# Supplementary note: sequence variants of a three-helix minibinder for an FCP1 homology domain-containing protein

The target was the FCP1 homology domain-containing protein from Candidatus Colwellbacteria, possibly one domain of it.

Target sequence: MSYSLFIFDLDGVLVESWIQNFAQGDFTWLSRKIPLVKHMFLDGAELAERIVGIPPTIKKDIGAWIDENVQRTGILTDRSLFGVEKILLNDSKKDWLNHLAFIQVRESVLNKHMKKPTRQNFFISSHVKPHPKILENLTKTTSHPENVLIVDDNAEFLKIANTSPFCFGTLPISQGTDILNTALNTKLVRTS

Starting binder, the first parent sequence: MTERDEAIEQLREFLKQLSPEEIRQFIPFLKKAAKDTGNPEKFAEVIRIAERAEDEKERRERRR

This is the structural model for those sequences.
């Protein structure tokens, strides 16, 4: 089976970052009590990242593959637009905002003073993973969700994405390099 | 004002929106990150800011 579109998570997939624990919903006990707390904690994590000064960087092999495949690649992330732009600028990938097939970021107070891209298939979501409404925009971009592969490290989100009514292809990043390389029809990572 | 100083002020405003209980849940994630990255010195100020915010809010709630 070949895929027409690859949708990557950012934290824990395209970048290694310490804030991915916040993105995973590791505080689900608290967020079940107060549904908006996850949004607030994600904003706090992005602010803390700026203070700490350990910037996330895009993995070189995946980044180079995306540079060659921009028209069939997208990003679907719980990061704010502000956070996404900082990561892309830091790695000289800001052109991805103009050229990726799909981009979805989280609605956030951090976006307040940002100029939002005026392009097709750019979205700002008021929901975070694993909420099923985060997938509605992606659903509108294709009549063949089985030809879209979502690569993520959030198992609950991938389960929702892979089942009815969404029925996307899914790949947990934890399944390793060989499976990812097969799905991408490439050799991104070699044995160390 | 530097970009870092702006982020500190925004973090203080963010913490004002949280209850002491919510800040208590936020702090462990910062401490885990300090350990996992091997950079406790880089996280010290952020953790201190959050701990002070929690203490200040608890004091205000007791005065009610």
């Amino acid at each position: 089976m070949s895929y027409s579109l690859f949708i990557f998570d950012l934290d824990g997939v395209l970048v290694e970052s310490w804030i991915q624990n916040f993105a995973q919903g590791d505080f689900t006990w608290l967020s079940r009590k107060i549904p908006l707390v996850k949004h607030m904690f994600l904003d706090g994590a992005e602010l803390a990242e700026r203070i700490v000064g350990i910037p996330p960087t895009i993995k070189k092999d995946i980044g180079a593959w995306i540079d060659e495949n921009v028209q069939r690649t997208g990003i679907l992330t719980d990061r704010s637009l502000f956070g996404v732009e900082k990561i892309l600028l830091n790695d000289s990938k800001k052109d991805w905002l103009n050229h990726l097939a799909f981009i979805q970021v989280r609605e956030s107070v951090l976006n307040k003073h940002m100029k939002k891209p005026t392009r097709q298939n750019f979205f700002i979501s008021s929901h975070v993973k694993p909420h099923p409404k985060i997938l509605e925009n992606l659903t509108k971009t294709t009549s063949h969700p089985e030809n879209v592969l979502i690569v993520d490290d959030n198992a609950e989100f991938l389960k929702i994405a892979n089942t009815s009514p969404f029925c996307f292809g899914t790949l947990p990043i934890s399944q390793g390099t060989d499976i990812l390389n097969t799905a991408l029809n490439t050799k991104l990572v070699r044995t160390s | 004002m530097t970009e870092r100083d702006e982020a500190i002020e925004q973090l203080r405003e963010f913490l004002k929106q949280l209850s002491p209980e919510e800040i208590r849940q936020f702090i462990p994630f910062l401490k885990k990150a300090a350990k996992d990255t091997g950079n406790p010195e880089k996280f010290a100020e952020v953790i201190r800011i959050a701990e002070r915010a929690e203490d200040e809010k608890e004091r205000r709630e007791r005065r009610r």

Every structure and every outcome below is a model's computed view of the interface; none was measured in a laboratory.

## Helices 2 and 3, and the loop after helix 1

The first variant carried the substitution F26L, in the middle of binder helix 2. It was predicted to bind more weakly than the parent sequence, which was kept. In the parent, F26 sat against target residues F22, F41 and G44. L26 still touched F41 and picked up the target's F27, but it lost F22 and G44. Binder residues L18 and F29 also lost contacts, with the target's F41 and N21. Leucine is smaller than phenylalanine and has no aromatic ring, so it probably filled this largely aromatic site less well.

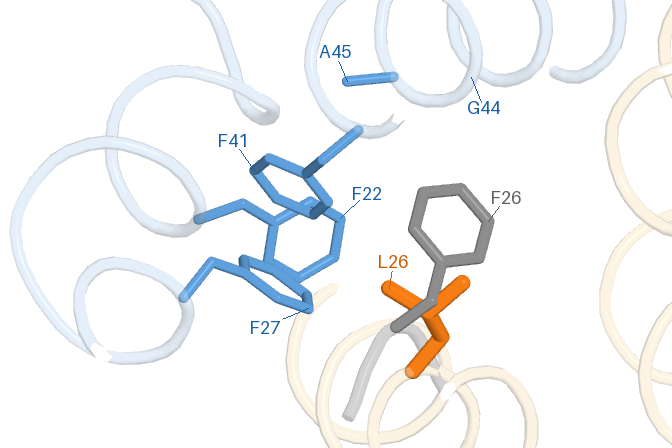
Close-up of F26L, with the old side chain in gray, the new one in orange and target residues F22, F27, F41, G44 and A45 in blue. Dashes in these pictures mark polar contacts in a single prediction; a bond that most other predictions lack is treated as absent in the text.

The next variant, V46A, changed a residue in binder helix 3. The modelled interaction got weaker, and the parent sequence stayed in place. V46 had rested on the target's I51, whereas A46 made almost no contact with it. Elsewhere, the binder's F14 gained the target's L47 while L18 lost F41. Alanine offers much less nonpolar surface than valine, which probably explains the loss beside a hydrophobic isoleucine.

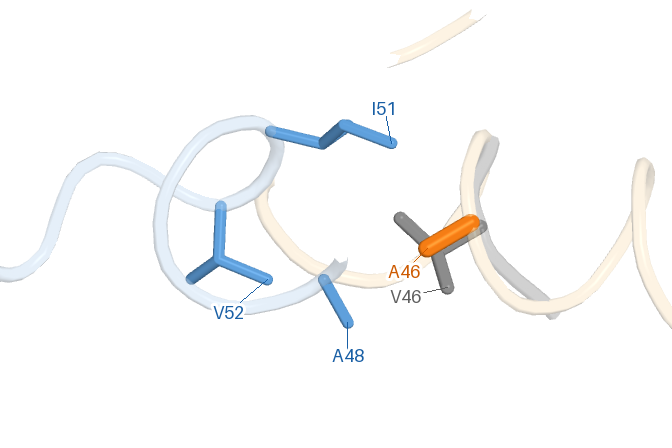
Close-up of V46A, with target residues A48, I51 and V52.

L18N was a substitution in the loop between helices 1 and 2. Computed binding stayed about level, and the variant was not carried forward. L18 had touched the target's F41; N18 turned up against M40 instead. Binder residues L11 and F14 both gained contact with the target's L47, and F14 also reached D43. Those gains may have made up for placing a polar side chain next to a nonpolar one.

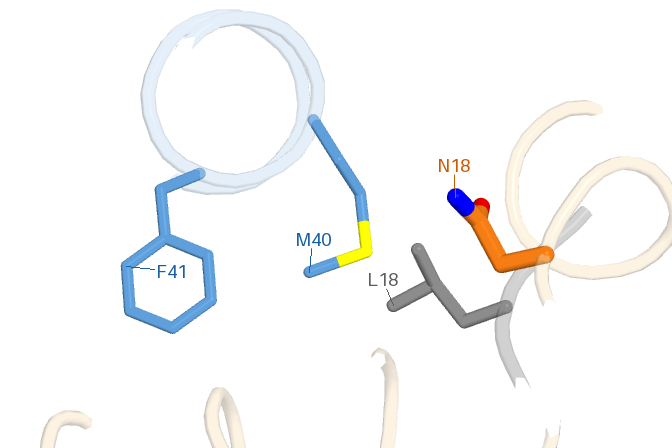
Close-up of L18N, with target residues M40 and F41.

In T37F, a threonine near the end of binder helix 2 became phenylalanine. The variant was expected to be a weaker binder than the parent sequence, which remained the reference. T37 had lain against the target's W18, and F37 kept that contact while adding S17. F14 and V46 of the binder gained L47 and A48, and L18 lost F41. On balance the listed contacts grew, so they do not explain the result.

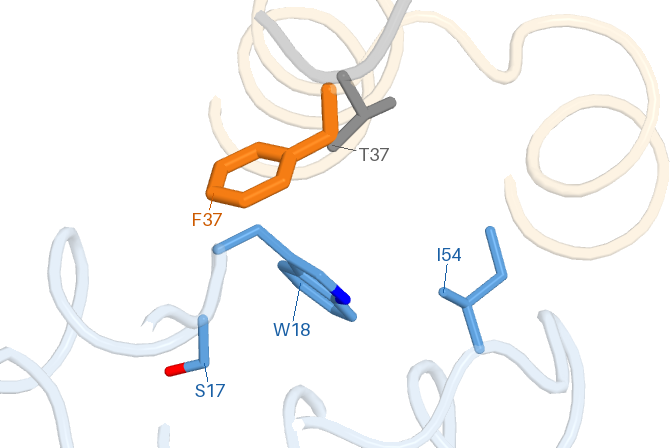
Close-up of T37F, with target residues S17, W18 and I54.

The following variant combined F26M and F29T, both in binder helix 2. Together they were predicted to destabilize the complex, and the parent sequence was retained. M26 kept the target's F22 and gained F27, but lost F41 and G44. T29 kept F22 and lost N21. The binder's L30 and F43 gained F22 and I54 of the target, while T37 let go of W18. Two aromatic rings had been removed from a site rich in phenylalanine, a plausible cause of the weakening, although the pair cannot show how much each substitution contributed.

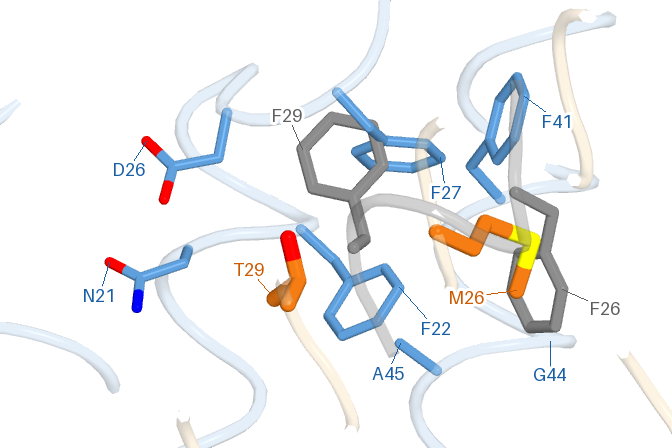
Close-up of F26M and F29T, with target residues N21, F22, D26, F27, F41, G44 and A45.

## From the R50 edge across to helix 2

A7R, in binder helix 1, was paired with K42I, in helix 3. The modelled interaction became much weaker, and the parent sequence was kept. A7 had fitted against R50 and I51 of the target, and K42 against I54. In the variant, neither new side chain could be placed with confidence, so no new contacts can be described. One possible reason is that R7 brought a large, positively charged side chain close to the target's own positive R50. The share due to K42I is unknown.

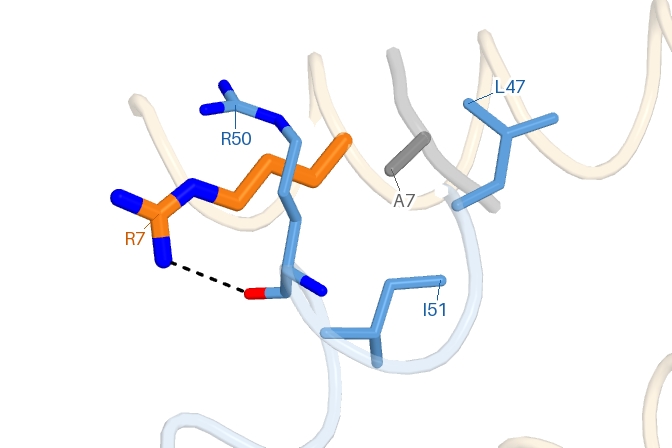
Close-up of A7R, with target residues L47, R50 and I51.

Q17E, near the end of binder helix 1, was combined with E22K, early in helix 2. The variant was predicted to bind about as tightly as the parent sequence, and it was not adopted. Q17 had touched the target's M40, a contact that all but vanished with E17. E22 had lain on F41, while K22 moved to M40. The binder's E3 gained a salt bridge with R50, and F14 gained D43 and L47, but L18, F29 and L30 lost F41, N21 and W18 respectively. Neither altered charge found an oppositely charged partner on the target, which may be why the change had little net effect.

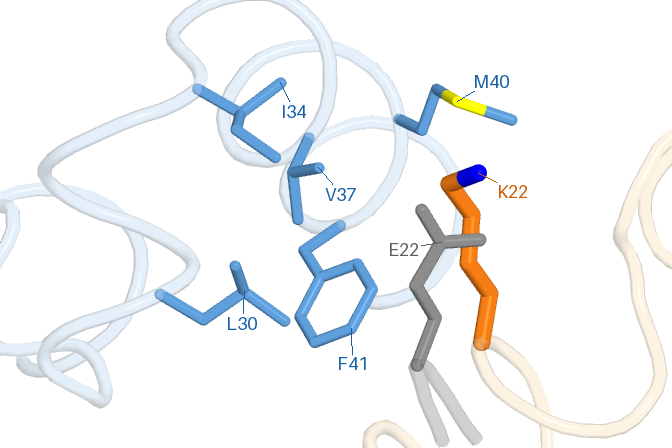
Close-up of E22K, with target residues L30, I34, V37, M40 and F41.

F29I returned to binder helix 2 with a single substitution. Computed binding was essentially unchanged, and the parent sequence stayed as it was. F29 had contacted N21 and F22 of the target; I29 kept F22 and exchanged N21 for F27. The binder's L11 and V46 also gained L47 and A48. Isoleucine is smaller than phenylalanine but still nonpolar, which probably allowed it to stay against the target's aromatic residues.

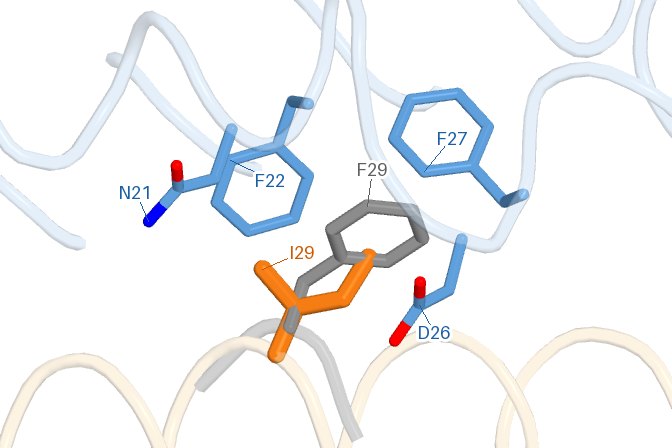
Close-up of F29I, with target residues N21, F22, D26 and F27.

## Helix 1 over L47 and I51, and its neighbours

L11F altered a residue in the middle of binder helix 1. The variant was predicted to bind more tightly, and it became the new parent sequence. L11 had touched only the target's I51, while F11 covered both I51 and L47. The binder's V46 gained A48, and A7 lost I51. The larger, nonpolar phenylalanine probably covered more of this hydrophobic patch than leucine had.

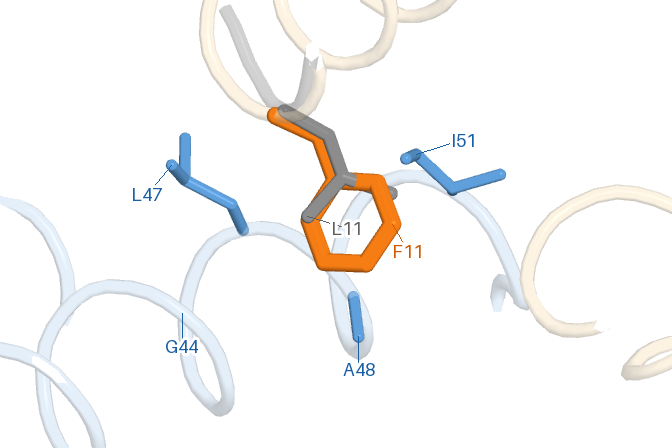
Close-up of L11F, with target residues G44, L47, A48 and I51.

Built on that new parent, the next variant joined I8M, in helix 1, to F29S, in helix 2. Computed binding neither rose nor fell appreciably, and the parent sequence was unchanged. M8 held the same contact with the target's I51 that I8 had made. S29 kept F22 but gave up N21 and F27, and the binder's V46 lost A48. The lost contacts would suggest some weakening, so the contacts alone do not account for the level result.

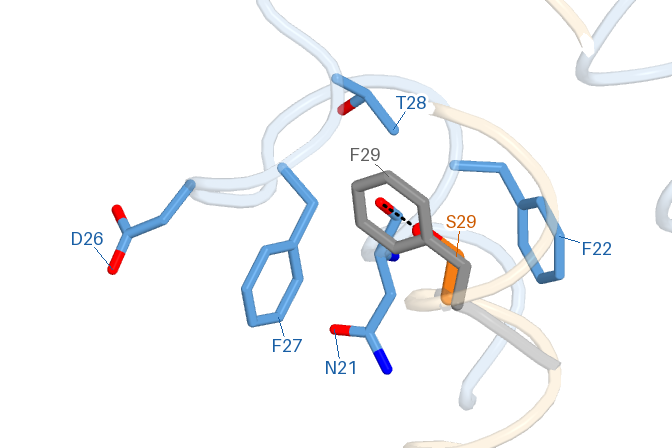
Close-up of F29S, with target residues N21, F22, D26, F27 and T28.

Q10D placed a negative charge in binder helix 1. The predicted strength of the complex held steady, and the variant was set aside. Q10 had rested on the target's L47; D10 kept that contact and formed a salt bridge with R50. Charged groups must shed water to pair, and that cost may have cancelled the benefit of the new attraction.

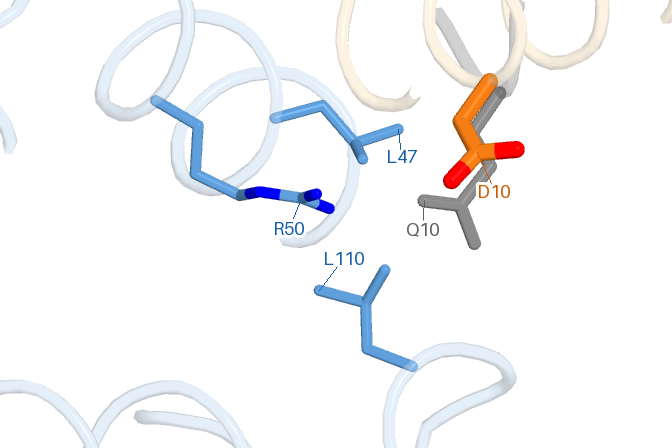
Close-up of Q10D, with target residues L47, R50 and L110.

K42R exchanged one positively charged residue for another at the start of binder helix 3. The variant was expected to bind about as well as the parent sequence, which was kept. K42 had lain against the target's I54. R42 stayed there, and its side chain also hydrogen-bonded to the backbone of V52 and G53. The binder's Q17 gained M40 as well. Since the positive charge was preserved, the character of the site probably changed little, even with the added hydrogen bonds.

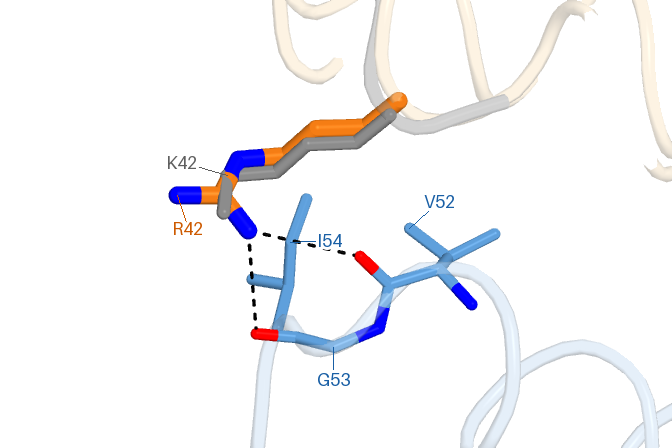
Close-up of K42R, with target residues V52, G53 and I54.

Q17V, in helix 1, was tested together with V46M, in helix 3. The pair was predicted to destabilize the complex strongly, and the parent sequence was retained. Position 17 barely met the target's M40 before or after the change. M46 held on to both A48 and I51, the contacts V46 had made. The binder's A7 and K42 gained I51 and V52, while Q25 lost the target's L30. Nothing in these contacts explains so large a drop, and the two substitutions cannot be separated.

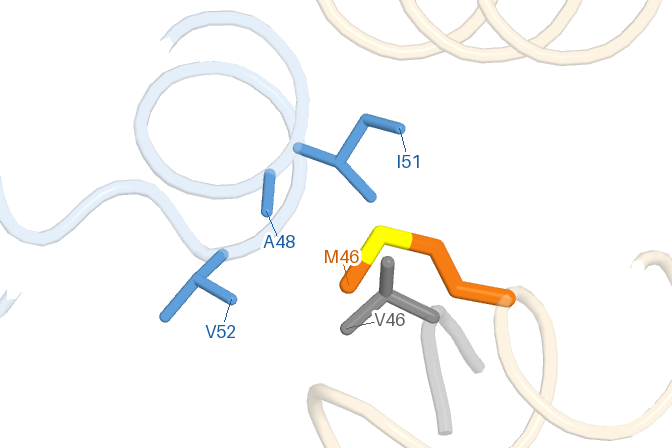
Close-up of V46M, with target residues A48, I51 and V52.

## Position 10 with helices 1, 2 and 3

Q10I, in helix 1, came with F43H, in helix 3. The combination was expected to be a weaker binder, and the parent sequence remained in use. Q10 had touched the target's L47, and I10 added H113 to that contact. F43 had met W18 and V52, but H43 kept only V52. The binder's E3 gained R50, and F14 gained D43 and L47. Histidine is smaller and more polar than phenylalanine, so the lost contact with W18 may have mattered, though the variant does not isolate it from Q10I.

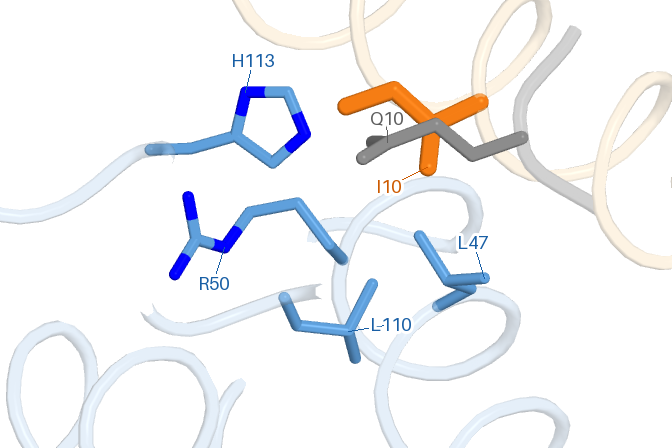
Close-up of Q10I, with target residues L47, R50, L110 and H113.

I8F and F14I, both in binder helix 1, were introduced together. Computed binding stayed close to that of the parent sequence, which was not replaced. F8 still lay on the target's I51. I14 kept M40 but lost G44, which F14 had also touched. Binder residues A7, Q17 and E22 gained I51, M40 and V37. Both positions remained nonpolar, which may be why the exchange was tolerated as a pair.

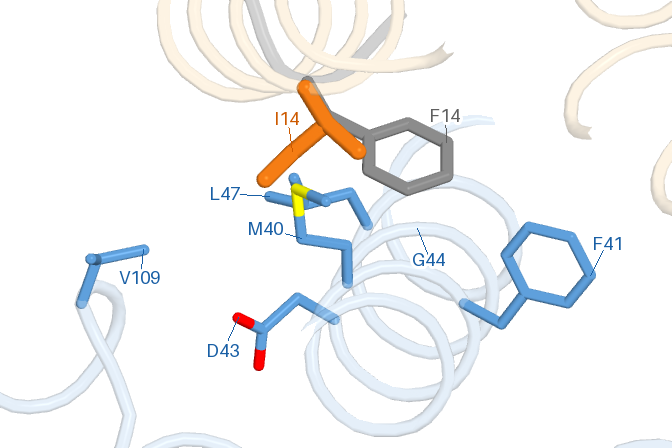
Close-up of F14I, with target residues M40, F41, D43, G44, L47 and V109.

Q10L, in helix 1, was combined with Q25V, in helix 2. The modelled interaction got stronger, and this variant became the parent sequence. Q10 had touched L47 of the target, and L10 reached both L47 and H113. Q25 had met only the target's L30, whereas V25 lay against F27, W29, L30 and F41. The binder's E3 also gained contact with R50. Replacing two polar side chains with nonpolar ones probably suited these mostly hydrophobic surroundings, but the credit cannot be divided between them.

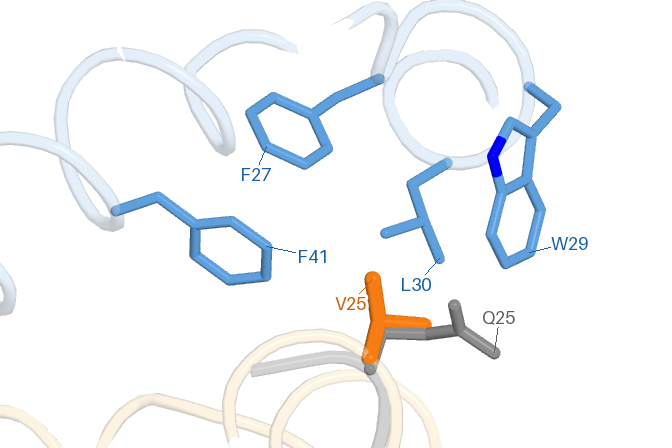
Close-up of Q25V, with target residues F27, W29, L30 and F41.

## The complete interface

No other variant surpassed this one, so the best design overall was the starting binder with L11F, Q10L and Q25V. It was predicted to bind much more tightly than the starting binder.

Final binder sequence: MTERDEAIELFREFLKQLSPEEIRVFIPFLKKAAKDTGNPEKFAEVIRIAERAEDEKERRERRR

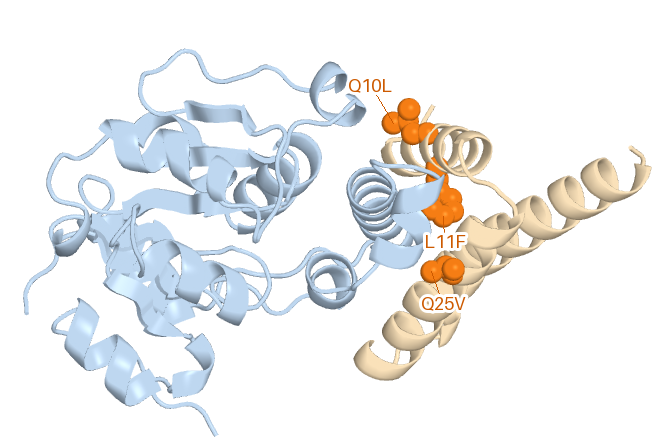
The whole final complex, with the target in pale blue, the binder in pale orange and the side chains that differ from the starting binder as orange spheres.

## What this target wants from a binder

The predictions favored a broad nonpolar face edged with charge. In helix 1, position 11 favored a large aromatic side chain over L47 and I51 of the target, the clearest single gain. Position 10 accepted aspartate without change; leucine there belonged to a stronger pair and isoleucine to a weaker one, so the case for leucine is promising but unproven. Position 8 needed only to stay nonpolar against I51, as far as paired tests could show. At the edge, E3 supplied the negative charge that met the target's R50 and K86.

In helix 2, position 26 favored phenylalanine against F22, F41 and G44: leucine alone weakened the modelled binding, and methionine did so alongside F29T. Position 29 was more forgiving, since isoleucine alone, and serine alongside I8M, left it level. Valine at position 25 looked well suited to the surrounding F27, W29, L30 and F41, although it was tested only with Q10L. Position 37, beside W18, favored threonine over phenylalanine.

In helix 3, valine at position 46 was favored over alanine, and the one pair containing methionine there fared far worse. F43 lay against W18 and V52, and its replacement by histidine appeared only in a weaker pair. Position 42 accepted either lysine or arginine near I54.

The predictions therefore advise against trimming nonpolar side chains at positions 26 and 46, and against adding bulk at position 37. They also urge caution about a large positive residue at position 7, close to the target's R50, because the pair that contained one was much weaker. Finally, added contacts were an unreliable guide: a new salt bridge at position 10 and new hydrogen bonds at position 42 brought no predicted gain.